The target was the small subunit of a phage terminase from Bacillota, a type of protein that helps package viral DNA. Its binding site was largely helical, with contributions from strands and loops, and the starting binder was a 63-residue miniprotein with two helices joined by a loop.

Target sequence: MAIYTKEEKEKLIKKELSKLKRTYNNLPKNKQPIADKLIIELAFMAVTLDELKQEINETGVIDEMPQGSYSILREHPAVKTYNTTIQRYSTLYKQLSELYPKEEPTNNKSNDTPDPLQVFLEKHK

Starting binder sequence: SPRKEIIRGEMEITKNHLEVLYIILRKVEKATGKNKEAIIKELKEKISIEEDKYKEFIELLKQ

The two are predicted to dock like this:
């Protein structure tokens, strides 16, 4: 049984897209179209990841393959799809972060230090 | 700020990923496959990486 109907999934994607559009605006004319494309994909993937999580929770995550006196565990297809999707999602979210400048200094100015967010994202490619 | 919202979005996805890893781990722990212990080890390593990642995002939000 499907987790979401087509109509339910479309509604959830539109809701997520609206949220992302309200959050990621006010970019320069040369960057805003790039961000707009990314958030469309991110909205779709966010809903898809939630749908896959529910499918994994409701169905088998591991196939047991009998081999006589023992079995071998194999990855369920939904788990494989989840892993592929979350990797792509992370990549696109990283691209979105690259469109925004680092935050302005706070009370404790850090003018010449590397941007901690970008350092972290590079480390966790 | 948009930057903090990016960090919060990454944290939500990391949390989703951790929830999935724990679901899989609990189901593998109850299974009887010959390769069970190797899979558990790999899952625990992935969970540790994601938990460290989540903690680092918390620290980034404090800045």
């Amino acid at each position: 049984m499907a987790i979401y109907t087509k109509e339910e999934k479309e509604k959830l994607i539109k809701k997520e897209l609206s949220k992302l559009k309200r959050t990621y605006n006010n970019l320069p004319k040369n960057k805003q179209p790039i961000a707009d494309k990314l958030i469309i994909e991110l909205a779709f993937m966010a809903v898809t990841l939630d749908e896959l999580k529910q499918e994994i929770n409701e169905t088998g995550v591991i196939d047991e393959m009998p081999q006589g006196s023992y079995s071998i565990l194999r990855e369920h297809p939904a788990v494989k799809t989840y892993n592929t999707t979350i990797q792509r999602y992370s990549t696109l979210y990283k691209q979105l972060s690259e469109l925004y400048p680092k935050e302005e200094p706070t009370n404790n100015k850090s003018n010449d230090t590397p941007d901690p967010l970008q350092v972290f994202l590079e480390k966790h490619k | 700020s948009p930057r903090k919202e990016i960090i919060r979005g990454e944290m939500e996805i990391t949390k989703n990923h951790l929830e999935v890893l724990y679901i899989i781990l609990r189901k593998v722990e109850k299974a009887t496959g010959k390769n069970k212990e190797a899979i558990i080890k790999e899952l625990k390593e992935k969970i540790s990486i994601e938990e460290d990642k989540y903690k680092e995002f918390i620290e980034l939000l404090k800045q």

All structures, and every gain, loss or lack of change described here, were computed rather than measured. Each trial mutated the binder and was compared with the baseline, the best design up to that point.

## Trial 1: position 10

The mutation p.Glu10Tyr replaced a first-helix glutamate that lay against target Tyr93. Predicted binding was stronger, and the variant became the baseline. Tyr10 kept that contact and reached target Leu121, although binder Ile6 lost some packing. An aromatic ring probably suited these largely nonpolar neighbours better than a carboxylate.

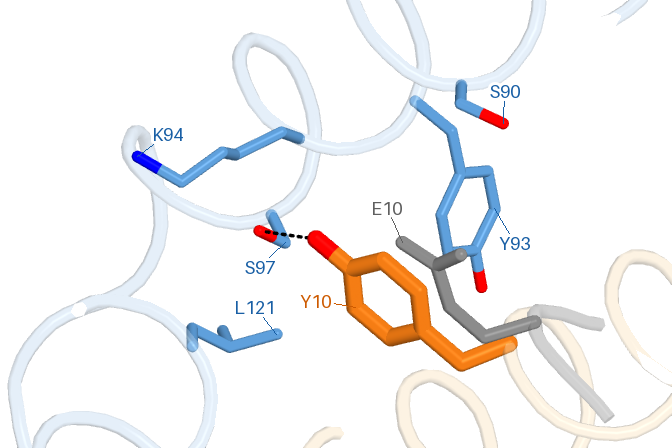
The p.Glu10Tyr site near target Tyr93, Ser97 and Leu121, with the old side chain gray, the new one orange and target residues blue. Throughout, dashed lines are the polar contacts of just the one model drawn; the description keeps to bonds found in a majority of the models.

## Trial 2: positions 19, 33 and 56

In p.Glu19Gln + p.Gly33Ser + p.Glu56Arg, the original residues respectively formed a salt bridge with target Lys53, grazed target Ser71 and Leu73, and rested on target Phe120. The variant ranked about the same and was set aside. Gln19 hydrogen-bonded to the lysine, Ser33 met target Ile72 and Leu73, and Arg56 stayed on Phe120. Small gains and losses may have cancelled.

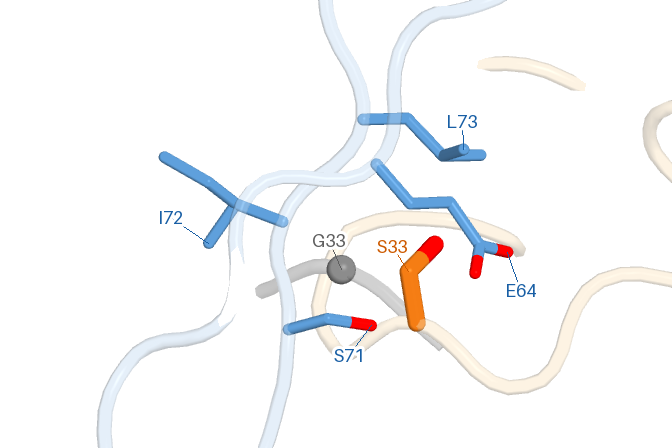
The p.Gly33Ser site beside target Ser71, Ile72 and Leu73.

## Trial 3: positions 5 and 35

Before p.Glu5Asp + p.Asn35Asp, Glu5 touched target Thr23 and Tyr93, while loop residue Asn35 lay on target Ile72 and Leu73. The pair was predicted to stabilize the complex and was carried forward. Asp5 kept only Thr23, and Asp35 only a hydrogen bond to the Leu73 backbone. Binder Ile6 regained target Tyr24, but the contacts did not clearly explain the improvement.

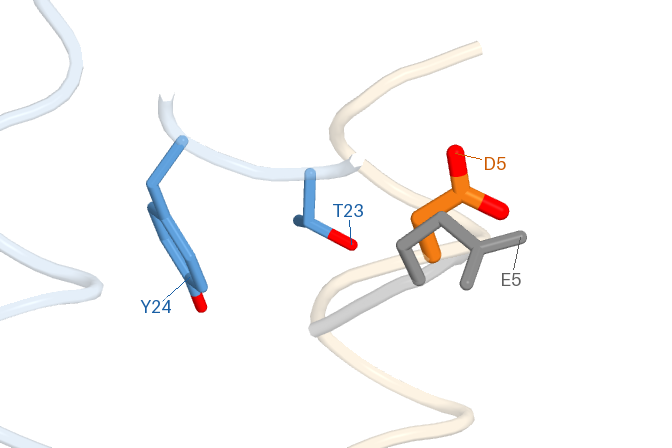
The p.Glu5Asp site beside target Thr23 and Tyr24.

## Trial 4: position 10

With p.Tyr10Arg, the binder gave up a ring that contacted target Tyr93 and Leu121 and hydrogen-bonded to target Ser97. The variant ranked worse. Arg10 retained only Tyr93, the binder shifted, and its Arg3 lost a salt bridge to target Asp115. A flexible, charged chain apparently filled this site less well.

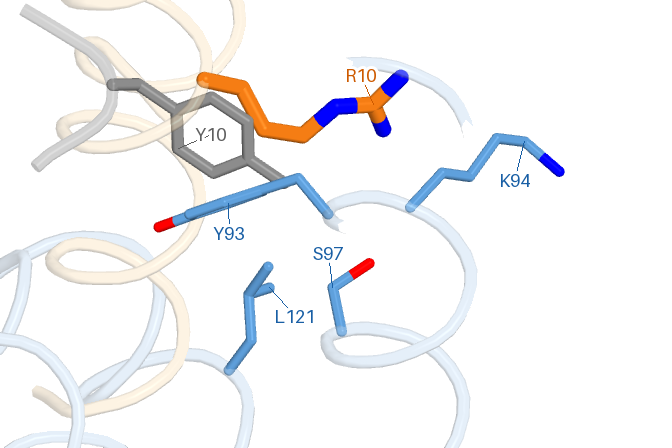
The p.Tyr10Arg site among target Tyr93, Lys94, Ser97 and Leu121.

## Trial 5: positions 12, 13 and 23

The combination p.Glu12Ser + p.Ile13Lys + p.Ile23Phe altered Glu12, paired with target Lys19; Ile13, on target Tyr89 and Tyr93; and Ile23, on target Lys53 and Asn57. Predicted binding was far weaker, and no reliable binding arrangement emerged. Placing a charge against the tyrosines was a plausible cause, but could not be separated from the other changes.

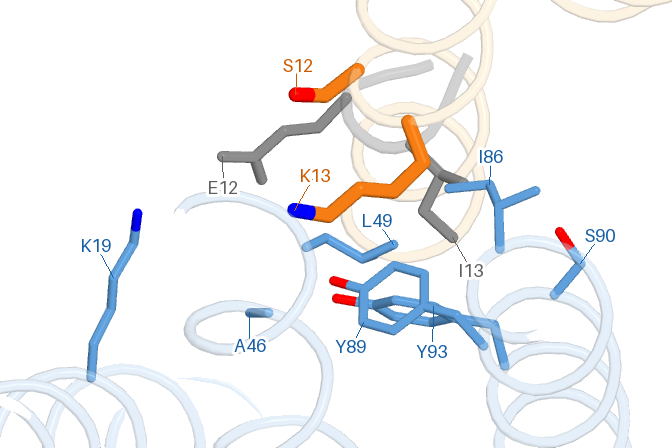
The p.Ile13Lys and p.Glu12Ser sites near target Lys19, Ile86, Tyr89 and Tyr93.

## Trial 6: position 33

The mutation p.Gly33Ala added a methyl group where the loop just brushed target Leu73. Predicted binding was essentially unchanged, and glycine stayed. Ala33 only skimmed target Asp63, probably adding too little surface to matter.

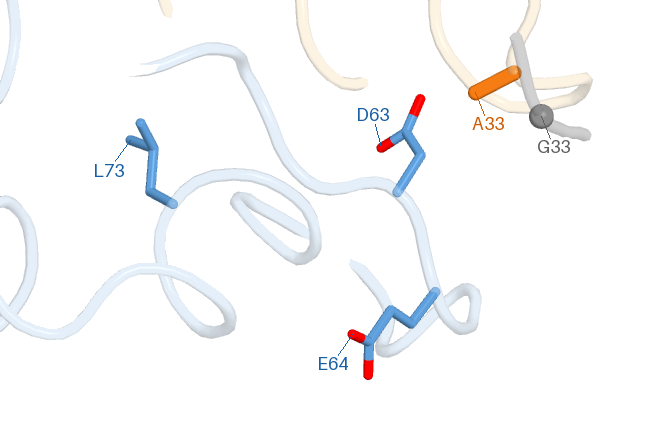
The p.Gly33Ala site near target Asp63, Glu64 and Leu73.

## Trial 7: positions 12 and 58

In p.Glu12Asp + p.Ile58Glu, the first position bridged to target Lys19, and the second, in the second helix, had no lasting target contact. The ranking hardly moved, and neither was kept. Asp12 preserved the salt bridge and Glu58 remained off the interface, which likely explained the tolerance.

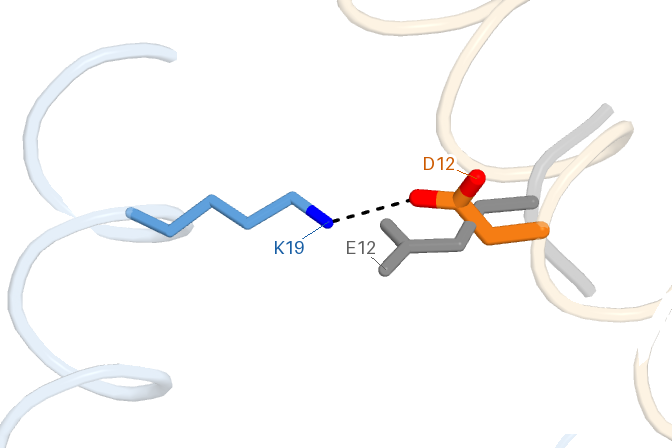
The p.Glu12Asp site opposite target Lys19.

## Trial 8: position 19

The mutation p.Glu19Arg reversed the charge of the residue paired with target Lys53. This design was expected to be a much weaker binder. Arg19 brought a positive charge close to the lysine, and the salt bridge from binder Glu12 to target Lys19 also disappeared. Since neutral glutamine had been tolerated in trial 2, repulsion probably mattered more than the missing ion pair.

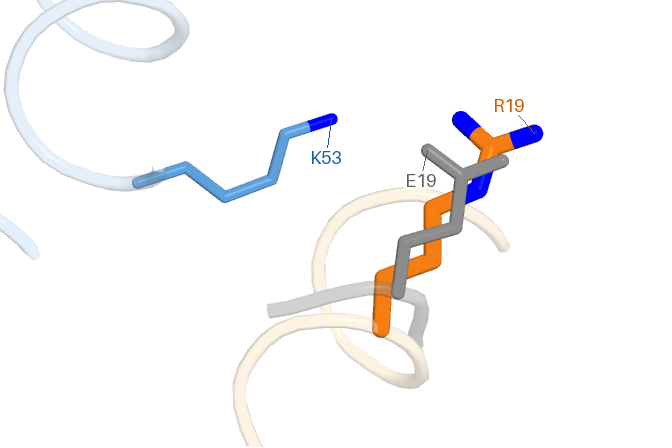
The p.Glu19Arg site opposite target Lys53.

## Trial 9: positions 5, 13 and 23

Aromatic rings were introduced by p.Asp5Tyr + p.Ile13Trp + p.Ile23Tyr, at positions touching target Thr23, Tyr89 and Tyr93, and Lys53 and Asn57, respectively. The variant ranked far worse and could not be placed on the target with confidence. Crowding was possible, as both isoleucines already lay against the target, but no single mutation could be blamed.

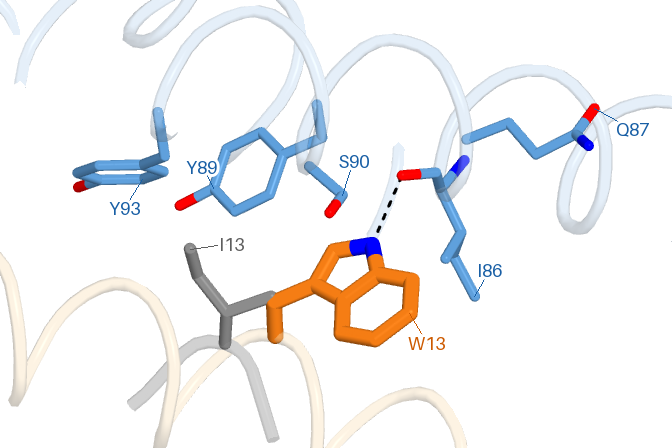
The p.Ile13Trp site near target Ile86, Tyr89, Ser90 and Tyr93.

## Trial 10: positions 17, 19 and 33

The set p.His17Ile + p.Glu19Asp + p.Gly33Phe replaced a histidine on target Ile86, the partner of target Lys53, and the glycine grazing target Leu73. Predicted binding was stronger, and all three entered the baseline. Ile17 stayed on Ile86, Asp19 kept the salt bridge, and Phe33 covered target Ile62 and Leu73, although neighbouring loop contacts were lost. Better hydrophobic matching at 17 or 33 may have contributed; neither was isolated.

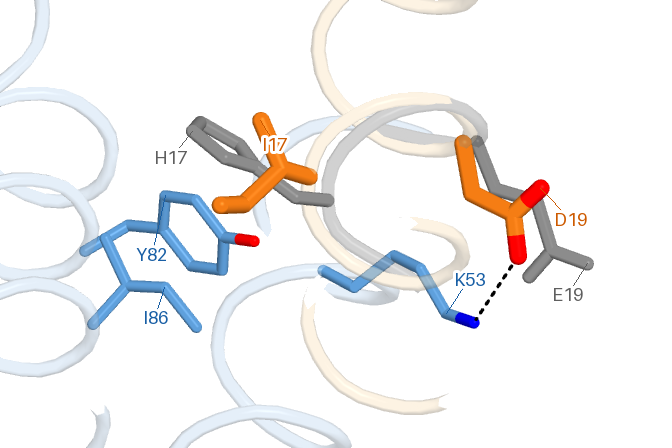
The p.His17Ile and p.Glu19Asp sites beside target Lys53, Tyr82 and Ile86.

## Trial 11: position 33

The mutation p.Phe33Leu exchanged the ring lying on target Ile62 and Leu73 for an aliphatic chain. The two designs ranked alike, so phenylalanine remained. Leu33 held both contacts and added target Ser71, suggesting that this patch did not require aromaticity.

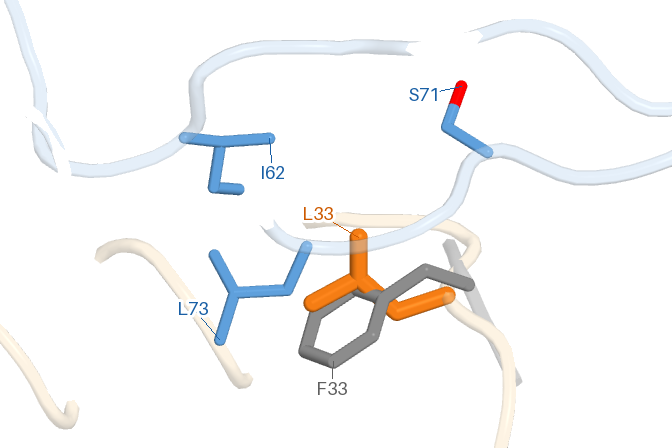
The p.Phe33Leu site beside target Ile62, Ser71 and Leu73.

## Trial 12: positions 17 and 60

Before p.Ile17Met + p.Leu60Gln, Ile17 contacted target Ile86, and Leu60 sat on target Pro116, Leu117 and Phe120. Predicted stability changed little, and the baseline stood. Met17 kept Ile86, while Gln60 lost Phe120. The binder shifted, and fresh contacts elsewhere may have offset those lost around target Val61 and Val79.

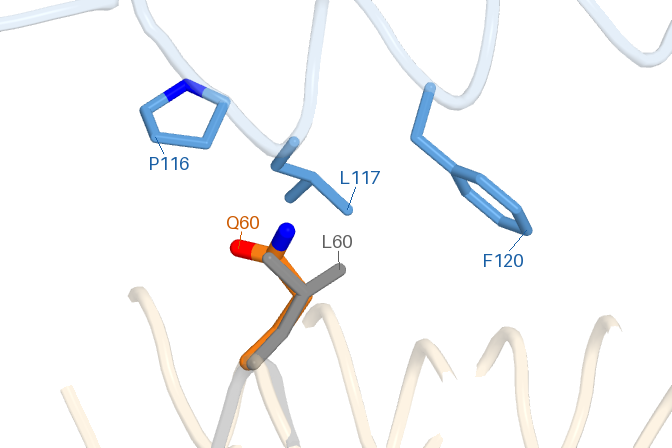
The p.Leu60Gln site beside target Pro116, Leu117 and Phe120.

## Trial 13: positions 20 and 53

The pair p.Val20Phe + p.Lys53Tyr changed Val20, against target Lys53 and Tyr82, and the binder's own Lys53, against target Phe120 and His124. It was expected to bind about as well and was not retained. Phe20 additionally reached target Ile56, Val79 and Asn83, and Tyr53 kept both partners. Lost packing on target Val61 and Ile62 may have balanced the gain.

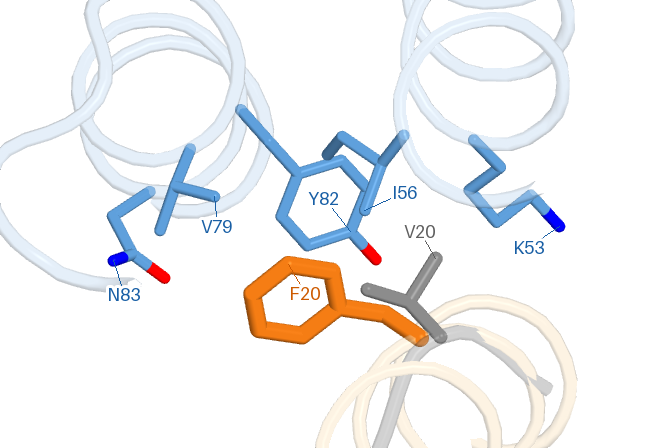
The p.Val20Phe site among target Lys53, Ile56, Val79, Tyr82 and Asn83.

## Trial 14: positions 10 and 28

In p.Tyr10Val + p.Val28Ser, the tyrosine had spanned target Tyr93, Ser97 and Leu121, whereas Val28 scarcely met target Val61. The mutations were predicted to destabilize the complex greatly, leaving no dependable model of it. Removing the ring was the likelier cause, given trials 1 and 4, though Ser28 could have contributed.

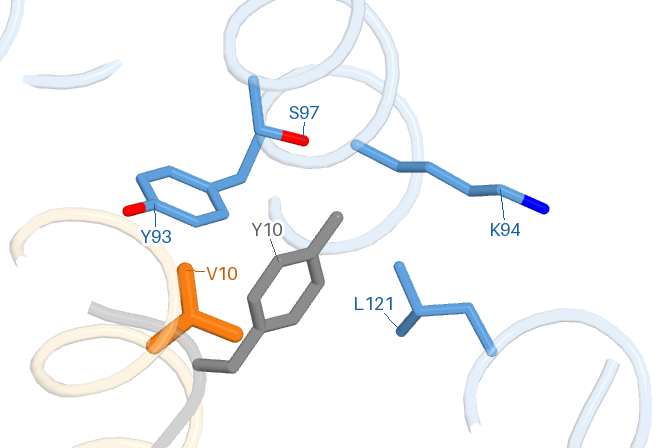
The p.Tyr10Val site, laid onto the baseline's pose, near target Tyr93, Ser97 and Leu121.

## Trial 15: positions 3, 6 and 23

The conservative set p.Arg3Lys + p.Ile6Val + p.Ile23Leu affected the salt bridge to target Asp115, packing on target Tyr24 and Tyr100, and packing on target Ile56 and Asn57, respectively. Predicted binding was weaker. Lys3 and Leu23 kept their partners, but Val6 no longer reached Tyr100, and the binder shifted away from target Ile62. Side-chain shape may have mattered even with similar chemistry.

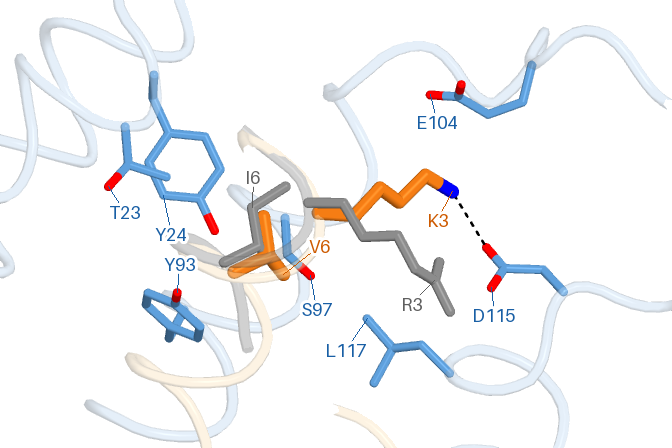
The p.Ile6Val and p.Arg3Lys sites near target Tyr24, Tyr93, Asp115 and Leu117.

## Trial 16: positions 6 and 20

Before p.Ile6Tyr + p.Val20Thr, Ile6 lay on target Tyr24 and Tyr100 with a backbone hydrogen bond to target Tyr93, and Val20 met target Lys53 and Tyr82. The variant ranked far worse. Tyr6 added target Ser97 but lost the hydrogen bond, while Thr20 hydrogen-bonded to Tyr82 and left the lysine. Excess bulk at 6 or polarity at 20 could have been responsible.

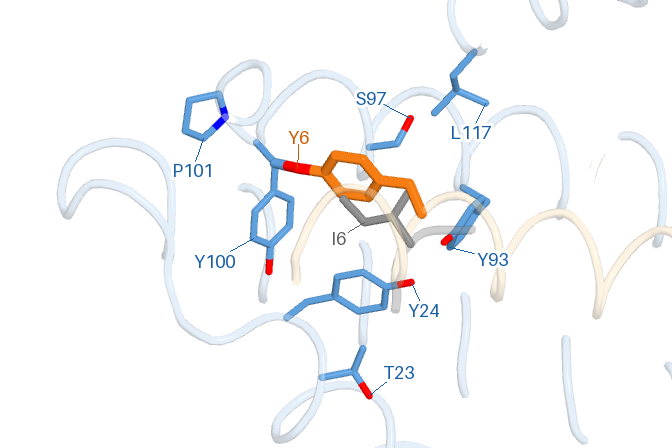
The p.Ile6Tyr site near target Tyr24, Tyr93, Ser97 and Tyr100.

## Trial 17: positions 17 and 53

The pair p.Ile17Glu + p.Lys53Ala replaced the binder residues on target Ile86 and on target Phe120 and His124. A much weaker binder was expected. Glu17 abandoned Ile86, keeping only a backbone hydrogen bond to target Tyr82; Ala53 lost His124; and the binder moved. A carboxylate probably suited Ile86 poorly, as histidine, isoleucine and methionine had all packed there, though the truncation may also have cost.

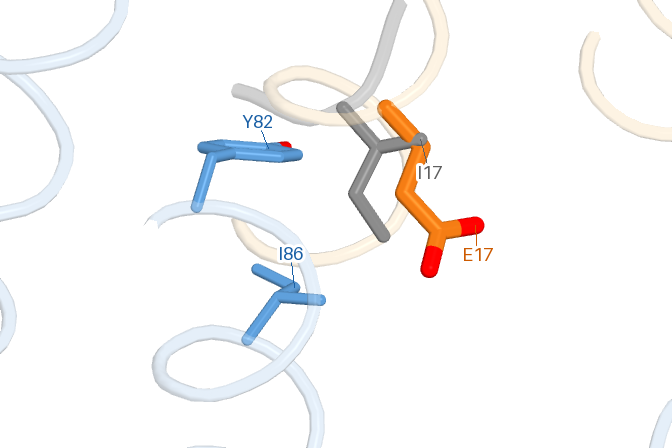
The p.Ile17Glu site beside target Tyr82 and Ile86.

## Trial 18: positions 2, 27 and 60

In p.Pro2Met + p.Lys27Leu + p.Leu60Ile, Pro2 had touched target Tyr100, Lys27 had lain on target Val61 and hydrogen-bonded to the target Asn57 backbone, and Leu60 had covered target Pro116, Leu117 and Phe120. Predicted binding was far weaker. Met2 added target Tyr24, but Leu27 could not donate the hydrogen bond and Ile60 kept only Pro116. Either loss might have contributed.

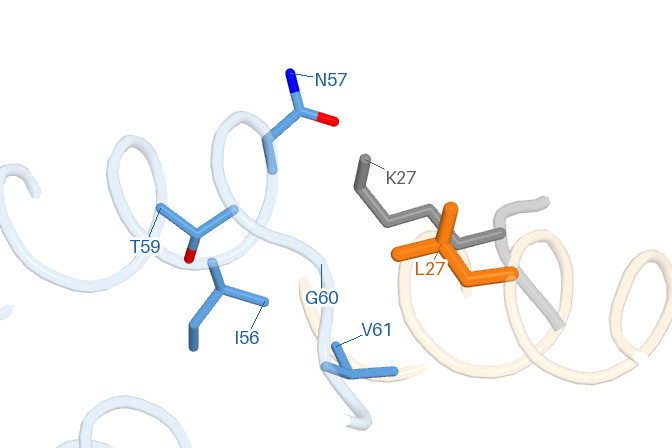
The p.Lys27Leu site near target Asn57, Gly60 and Val61.

## Trial 19: position 56

The mutation p.Glu56Asp shortened a second-helix side chain resting on target Phe120. The variant ranked level with the baseline and was not adopted. Asp56 kept Phe120 and hydrogen-bonded to target His124, a bond perhaps too exposed to water to add much.

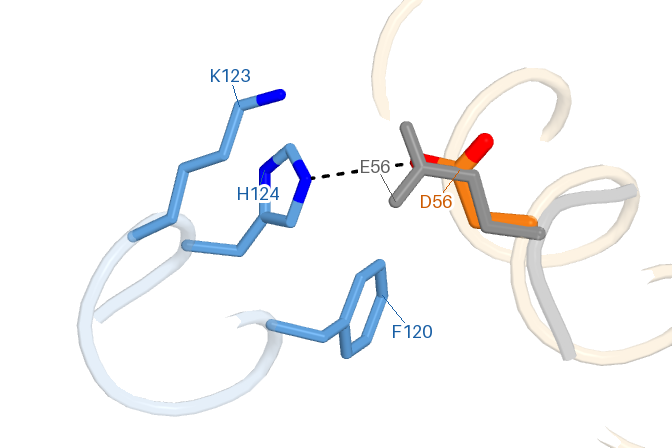
The p.Glu56Asp site near target Phe120, Lys123 and His124.

## The resulting design and the target's preferences

The best design came from trial 10 and carried p.Glu5Asp + p.Glu10Tyr + p.His17Ile + p.Glu19Asp + p.Gly33Phe + p.Asn35Asp. It ranked far better than the start, with a confidently predicted interface.

Final binder sequence: SPRKDIIRGYMEITKNILDVLYIILRKVEKATFKDKEAIIKELKEKISIEEDKYKEFIELLKQ

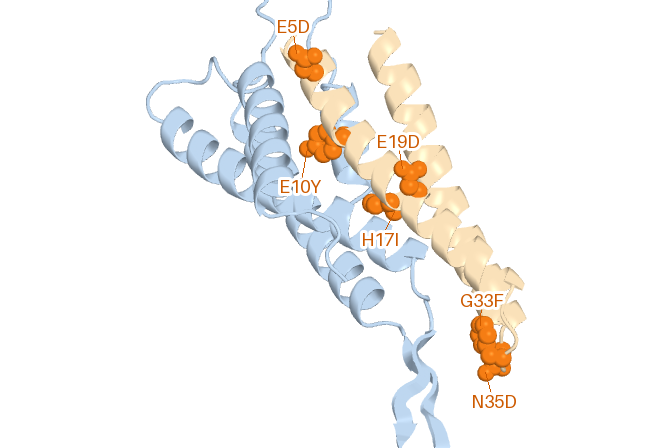
The final complex, with the target pale blue, the binder pale orange and side chains that differ from the start shown as orange spheres.

The predictions favored a first helix presenting a mostly hydrophobic face. The clearest preference was for tyrosine at binder position 10, against target Tyr93, Ser97 and Leu121. Isoleucines at 6, 13, 17 and 23 and valine at 20 completed that face, although the evidence for them came from combined mutations. Phenylalanine or leucine at loop position 33 covered target Ile62 and Leu73, while second-helix Lys53, Glu56, Phe57 and Leu60 gathered around target Phe120.

Polar contacts flanked this surface: acids at binder positions 12 and 19 faced target Lys19 and Lys53, binder Arg3 paired with target Asp115, and binder Lys27 bonded to the target backbone. The predictions argued most directly against arginine at 10 or 19. Less certainly, they disfavored charges at 13 or 17, aromatic rings at 6, 13 or 23, and loss of the hydrogen-bond donor at 27.